# Fitting a minibinder to the toxin RatA

A surface that mixes exposed hydrocarbon with charged groups poses a chemical problem: a binder must cover the nonpolar patches without stripping water from polar atoms and leaving them unpartnered. Such a site was addressed here on RatA, the ribosome-associated toxin of the RatAB toxin-antitoxin module of Nocardiopsis aegyptia, using an 84-residue minibinder. All structures and outcomes were computed predictions, untested by experiment.

Target sequence: MPTVTTSHTSGASPEEVWEALLDSESYAGYMDEVREIKVISWEGDRRVSRWSVLLKGSELEWEEEESIDTARKRIDFHQTEGDLAYFTGYWQVTAVPEGTNAQLHVEFDIGIPMMSDMLNPVAARALEDNSQAILRRLGTRARDASEVGK

Starting binder: MNKEVAKKLIKLLRFLLKAAKNGDLKGYDLKRLIKRFEFILSAIEEEADDDDDDDDYDPYSAEVMALMRQLIDALRAMLRAEAQ

Predicted structure:
Amino acid sequence: MPTVTTSHTSGASPEEVWEALLDSESYAGYMDEVREIKVISWEGDRRVSRWSVLLKGSELEWEEEESIDTARKRIDFHQTEGDLAYFTGYWQVTAVPEGTNAQLHVEFDIGIPMMSDMLNPVAARALEDNSQAILRRLGTRARDASEVGK
Amino acid sequence: MNKEVAKKLIKLLRFLLKAAKNGDLKGYDLKRLIKRFEFILSAIEEEADDDDDDDDYDPYSAEVMALMRQLIDALRAMLRAEAQ
């Protein structure tokens, strides 16, 4: 199963990055890569969200279940319904000496008959670029919030 | 795109295009399959556009893109037929 792992380190605190990560419905306001995120339900540590993103100009939509672990600053997710055949992974926020590292790990399958093995590398590069952009914008957002809250 | 990968994709895309025109893709979620091909086509096209001068023209990659466009059209025709 192909995987993509990306990360970005920002100067914001782990709490600021975590707060920005959880505020997923705001992503569309500052991330060109996200068309819309809608939180369908949120009960305790379990959240269901519907995502619409632009990947290389193409709109992909899916619904995912999320397990939120605030103590670890981690969200595990998996697609329950969506455009890709398989999409699962996690977000992990970690304190580092320079500030905070945010990591996104995705395991996926594009699900094109007979051609997945040959086309998944193309999809992986697109996902890597998109994930890196999302993480960068998340870190900038978290840092901007920190500067306002001084 | 790797030439050997493109050659294999051309063969498989021609096979799949024939299957689509014959109606042999029953059981697939056509809407999702179309979206997957549209995404991949866009990604391949963007990589080709970013390539300024450091490689040779690759007629196999051009053919892959052309076949994907034809396949998307055929899948859309199947989807319209299913809706009626």

The binder's first helix lay against target M114, M115, M118 and L119. Its second helix reached from acidic target E81 and D83, across nonpolar I110, I112 and V122, to basic K56 and R125. Each mutant was built on and compared with the baseline, the best design up to that point.

## 1. R32M+I40A

With R32M+I40A, predicted binding became far worse. No reliable complex emerged. In helix 2, R32 had formed salt bridges with target E81 and D83, while I40 had rested against target I110, L119, V122 and A123. Losing the charge, the nonpolar bulk or both could have been responsible.

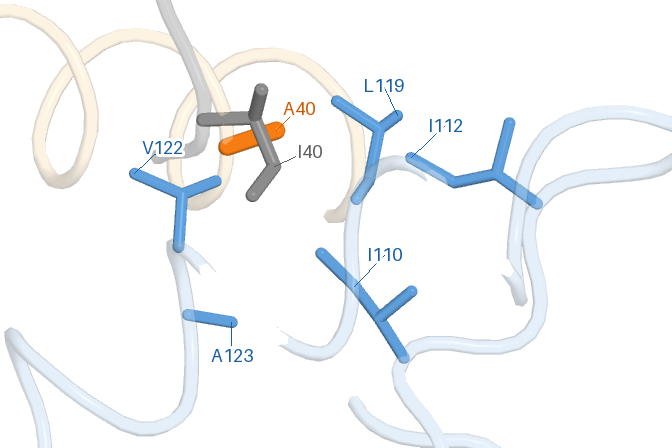
I40A beside target I110, L119, V122 and A123, with the old side chain gray, the new one orange and target residues blue. Throughout, dashed lines are the polar contacts of just the one model drawn; only those that persist from model to model count as bonds in the text.

## 2. K8S+I40M

The verdict on K8S+I40M was a predicted improvement. M40 kept the nonpolar neighbors of I40, and its flexible, unbranched chain may have fitted them more comfortably. In helix 1, K8 had leaned on target M118, which the short serine only grazed. Neither replacement could be credited alone, and both entered the baseline.

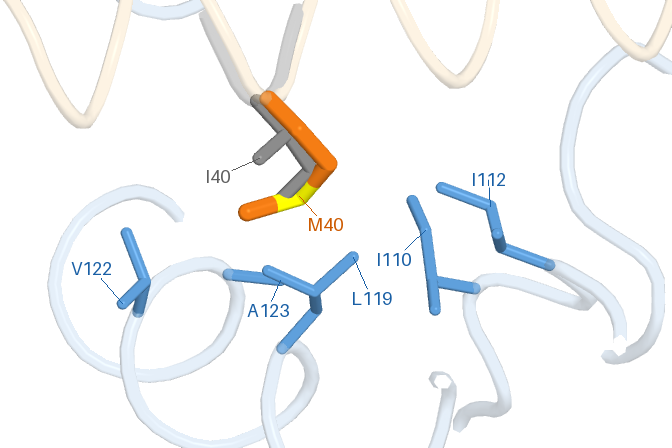
I40M among target I110, I112, L119, V122 and A123.

## 3. E38I+F39Y

E38I+F39Y was predicted to reduce affinity greatly. F39 had sat among target L55, L60, I110, A123 and A126, but the binder now lay differently, with Y39 against target M114. Position 38 lost its backbone hydrogen bond to target S58. The tyrosine hydroxyl may have been unwelcome in the nonpolar pocket.

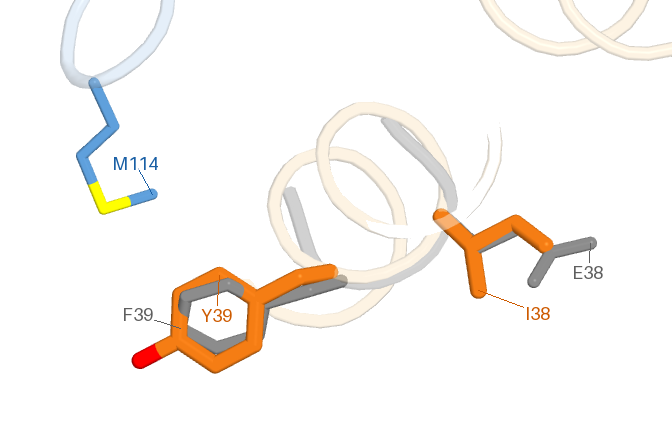
E38I+F39Y near target M114, with the old binder laid onto the new pose.

## 4. A19Q+S42N

A19Q+S42N boosted predicted binding. Position 19, in helix 1, had no lasting target contact before or after. N42 kept the serine's hydrogen bond to target S58 and added one to the backbone of target K56, plausibly because its amide reached farther. M40 gained target I112, while E38 lost its bond to target S58. Both replacements were carried forward, their separate effects unresolved.

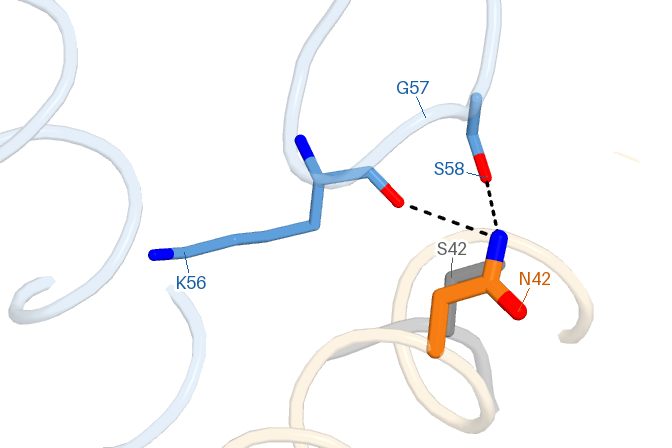
S42N beside target K56, G57 and S58.

## 5. F39Y+E46D

F39Y+E46D made for a far worse binder in the prediction. The pose changed and neither new residue held onto the target, so the F39 pocket contacts and the salt bridge from E46 to target K56 disappeared. This second setback with tyrosine strengthened suspicion of its hydroxyl, although the shorter reach of aspartate could also have mattered.

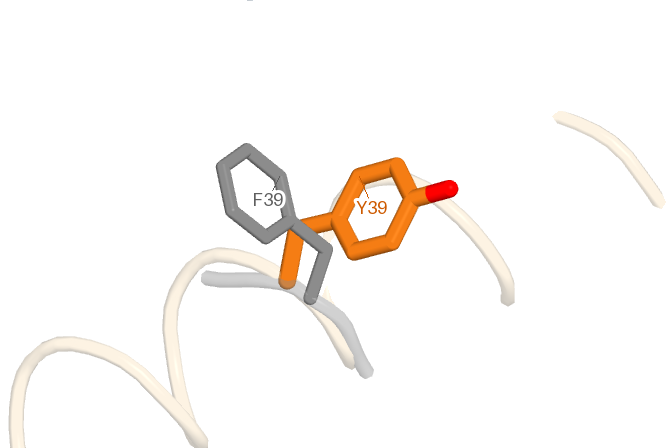
F39Y, with the old binder laid onto the new pose and no target residue close enough to draw.

## 6. R32G+K35Q

When it came to R32G+K35Q, modelled binding got much worse. Both original side chains had paired with target D83, and R32 also with E81. In the altered pose, G32 merely brushed target M118 and Q35 found no stable partner. The pair removed two positive charges facing an acidic patch, and glycine may also have loosened helix 2.

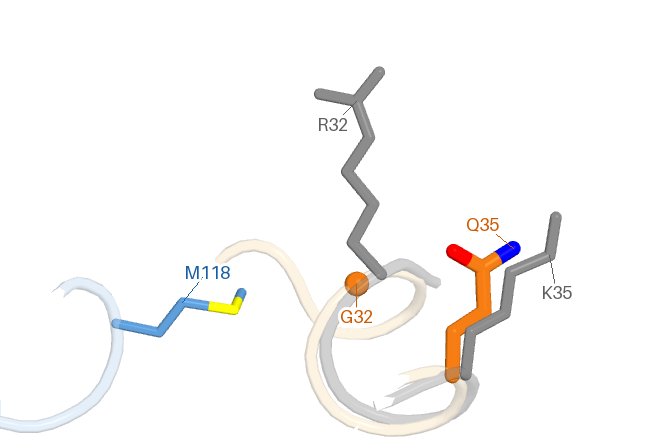
R32G+K35Q near target M118, with the old binder laid onto the new pose.

## 7. L9I+K35M

The L9I+K35M mutant was judged a greatly impaired binder in the model. I9 still met target M118 and L119 but lost M115, perhaps because isoleucine branches closer to the backbone. M35 touched target L60 and D83 but could not form lysine's salt bridge. The added nonpolar contact apparently did not offset these losses.

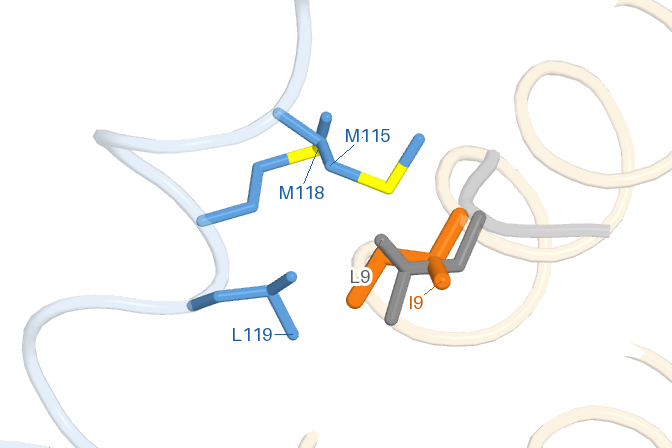
L9I beside target M115, M118 and L119.

## 8. L33E+F37L

For the complex, L33E+F37L was a strongly affinity-reducing change, as computed. E33 remained against target P113, placing a charge beside a nonpolar ring. L37 kept target I112 but lost the phenylalanine's contact with M115. Binder L16, R32 and K35 also lost contacts, suggesting that the disturbance spread beyond the two helix 2 positions.

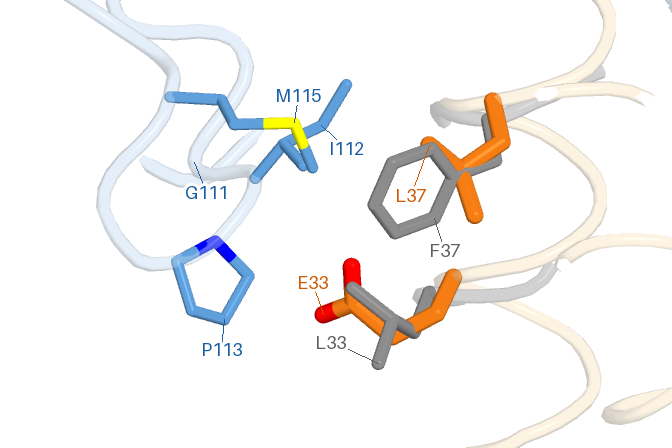
L33E+F37L beside target G111, I112, P113 and M115.

## 9. L13R+Y28F

L13R+Y28F reduced predicted binding. L13 had covered target M115, whereas charged R13 made no persistent contact. In the binder's loop, F28 only skimmed target P113, on which tyrosine had rested. Although S8 gained target M115, L9 lost target M118 and L119 and L16 lost target M114, so helix 1 seemed less well seated.

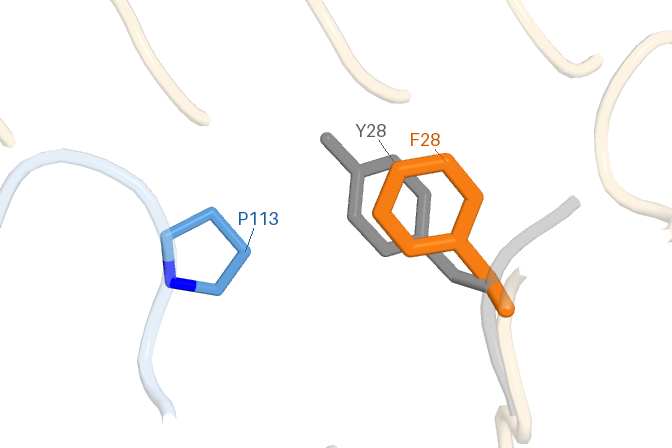
Y28F beside target P113.

## 10. L9D+A43Y

Against this target, L9D+A43Y gave a far poorer predicted binder. The model could not place it with confidence. Aspartate introduced a charge where L9 had met target M115, M118 and L119, and tyrosine added bulk where A43 had lightly touched target K56 and V122. Charge burial and crowding were both plausible explanations.

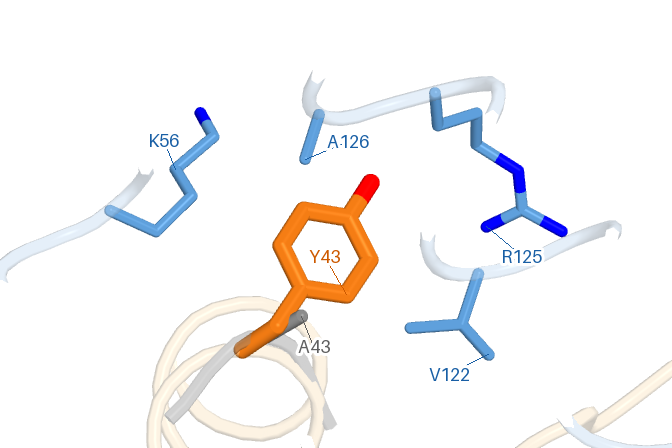
A43Y near target K56, V122, R125 and A126.

## 11. R32K+R36H

With R32K+R36H, expected binding fell sharply. Again no dependable arrangement was found. R36 had hydrogen-bonded to the backbone of target D83, I110 and G111, a network that histidine was probably too short to reproduce. Lysine preserved the charge at 32 but had fewer hydrogen-bond donors, and its share of the loss remained unknown.

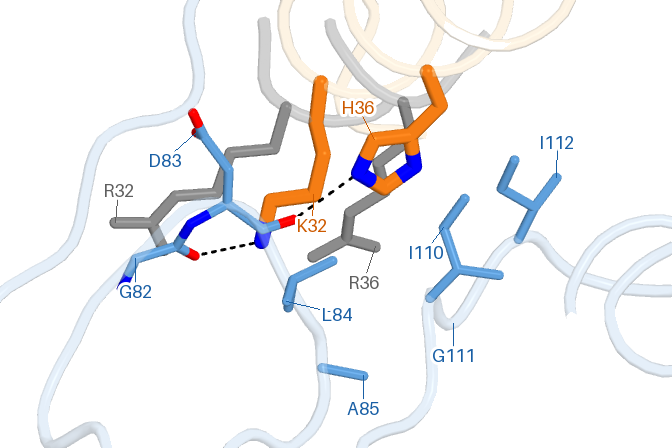
R32K+R36H near target G82, D83, I110, G111 and I112.

## 12. L16M+E46Q

The predicted verdict on L16M+E46Q was an improved binder. M16, in helix 1, kept target M115 and exchanged M114 for P113. Q46 traded the salt bridge with target K56 for a hydrogen bond to its backbone. Glutamine preserved the length that aspartate had lacked, suggesting that reach mattered more than charge here, though M16 could have supplied the gain. E38 recovered its bond to target S58, while L33 lost target P113 and M40 lost target I112. Both replacements joined the baseline.

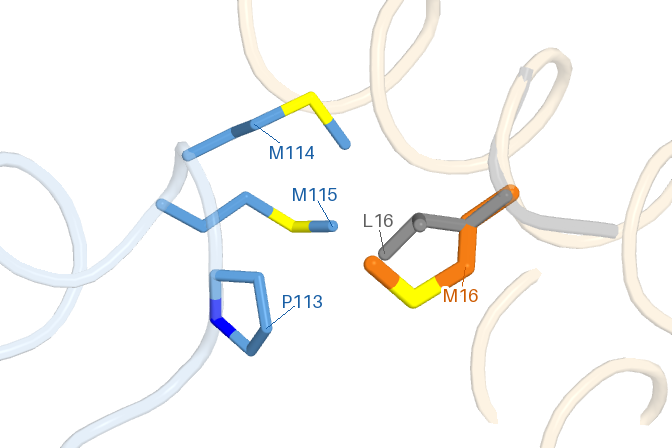
L16M beside target P113, M114 and M115.

## 13. R32H+K35R

R32H+K35R was approximately neutral for predicted affinity. H32 gave up the salt bridge to target E81 and the bond to the G82 backbone, but hydrogen-bonded to D83. R35 kept the salt bridge to target D83 and added one to E61. These gains may have balanced the losses, which included the bond from N42 to the target K56 backbone. The baseline was unchanged.

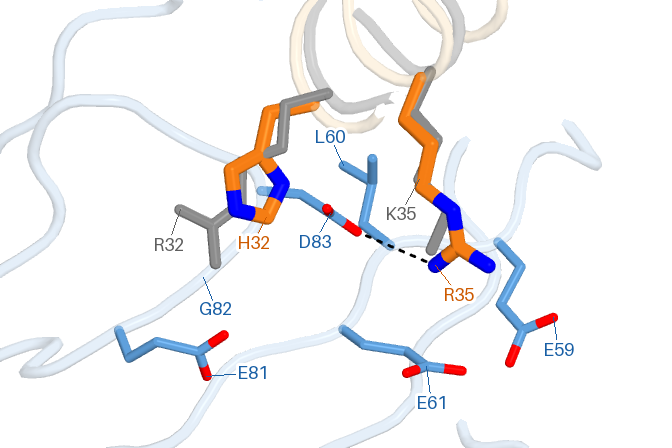
R32H+K35R beside target E61, E81, G82 and D83.

## 14. R32H+D50H

R32H+D50H did not appreciably alter predicted binding. H32 lay against target G82 and D83 with no salt bridge or hydrogen bond, and position 50 stayed clear of the target. Since K35 was retained, histidine evidently did not need R35 to compensate. The R32 salt bridge therefore appeared dispensable, and the earlier losses involving position 32 may have owed much to the accompanying replacements. The baseline stood.

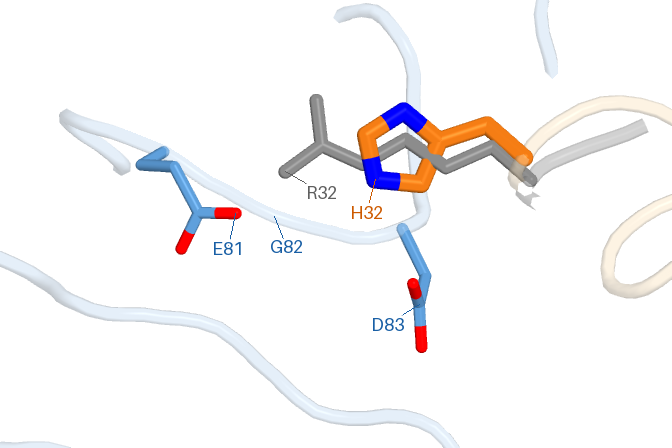
R32H beside target E81, G82 and D83.

## 15. F39L+E47Q

F39L+E47Q made for a much weaker predicted binder. L39 touched target S58 and L60 but lost L55, K56, I110, A123 and A126, suggesting that nonpolar character alone could not fill the ring's place. Q47 lost the salt bridge to target R125 and only brushed it and V122. Either change could have contributed.

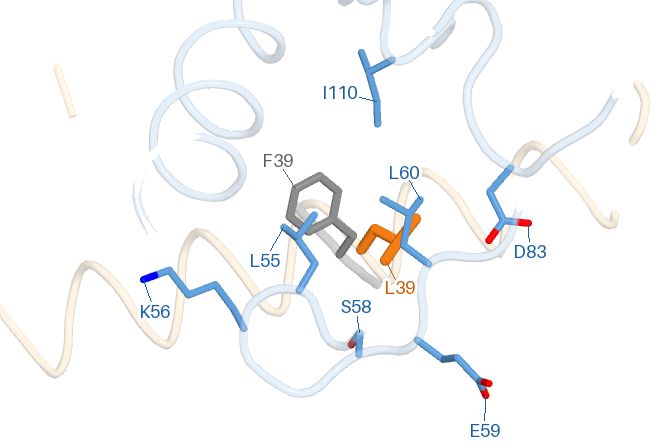
F39L near target L55, S58, L60 and I110.

## 16. L9Y+R36I

As for L9Y+R36I, computed binding became far worse. Y9 hydrogen-bonded to the backbone of target M118 but lost M115 and L119, and contacts along helix 1 were rearranged. I36 retained only target I110. Its hydrocarbon side chain could supply none of the hydrogen bonds that arginine had made to the target backbone, a likely cost.

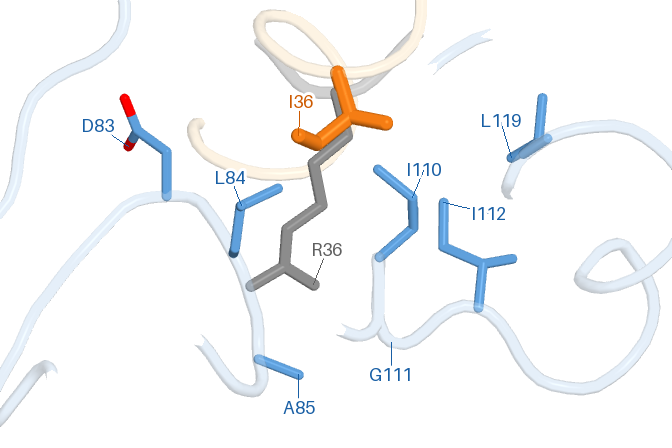
R36I near target D83, I110, G111 and I112.

## What the predictions favored

The best design was mutant 12, carrying K8S+L16M+A19Q+I40M+S42N+E46Q. It had a confidently modelled interface and was predicted to bind far better than the starting design.

Final binder: MNKEVAKSLIKLLRFMLKQAKNGDLKGYDLKRLIKRFEFMLNAIEQEADDDDDDDDYDPYSAEVMALMRQLIDALRAMLRAEAQ

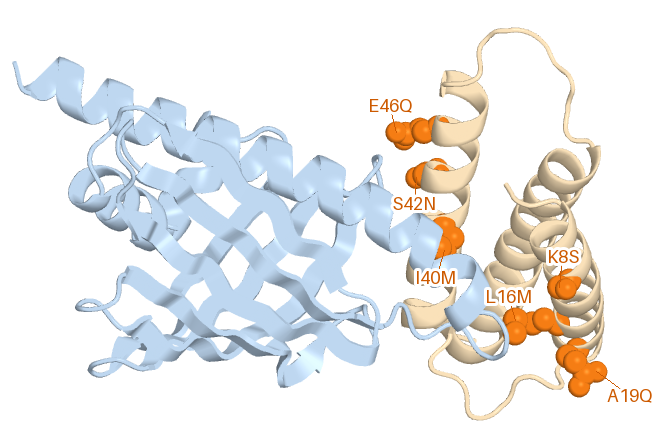
The final complex, with the target pale blue, the binder pale orange and side chains that differ from the start as orange spheres.

Because replacements came in pairs, each preference was an inference. The predictions favored a closely fitted nonpolar center: F39 in the pocket around target L55, L60 and I110, M40 against target L119 and V122, and L9, L13, M16 and F37 around target M115. Mutants with a charge at 9, 13 or 33, or less bulk at 37, 39 or 40, fared worse, as did those with tyrosine at 39 or isoleucine or tyrosine at 9.

Around that center, the predictions favored R36 for hydrogen bonds to the target backbone, lysine or arginine at 35 facing target D83, and E47 opposite target R125. Position 32 accepted arginine or histidine. Beside target K56, the favored arrangement was a small residue at 43 flanked by the amides N42 and Q46, both able to reach the target backbone.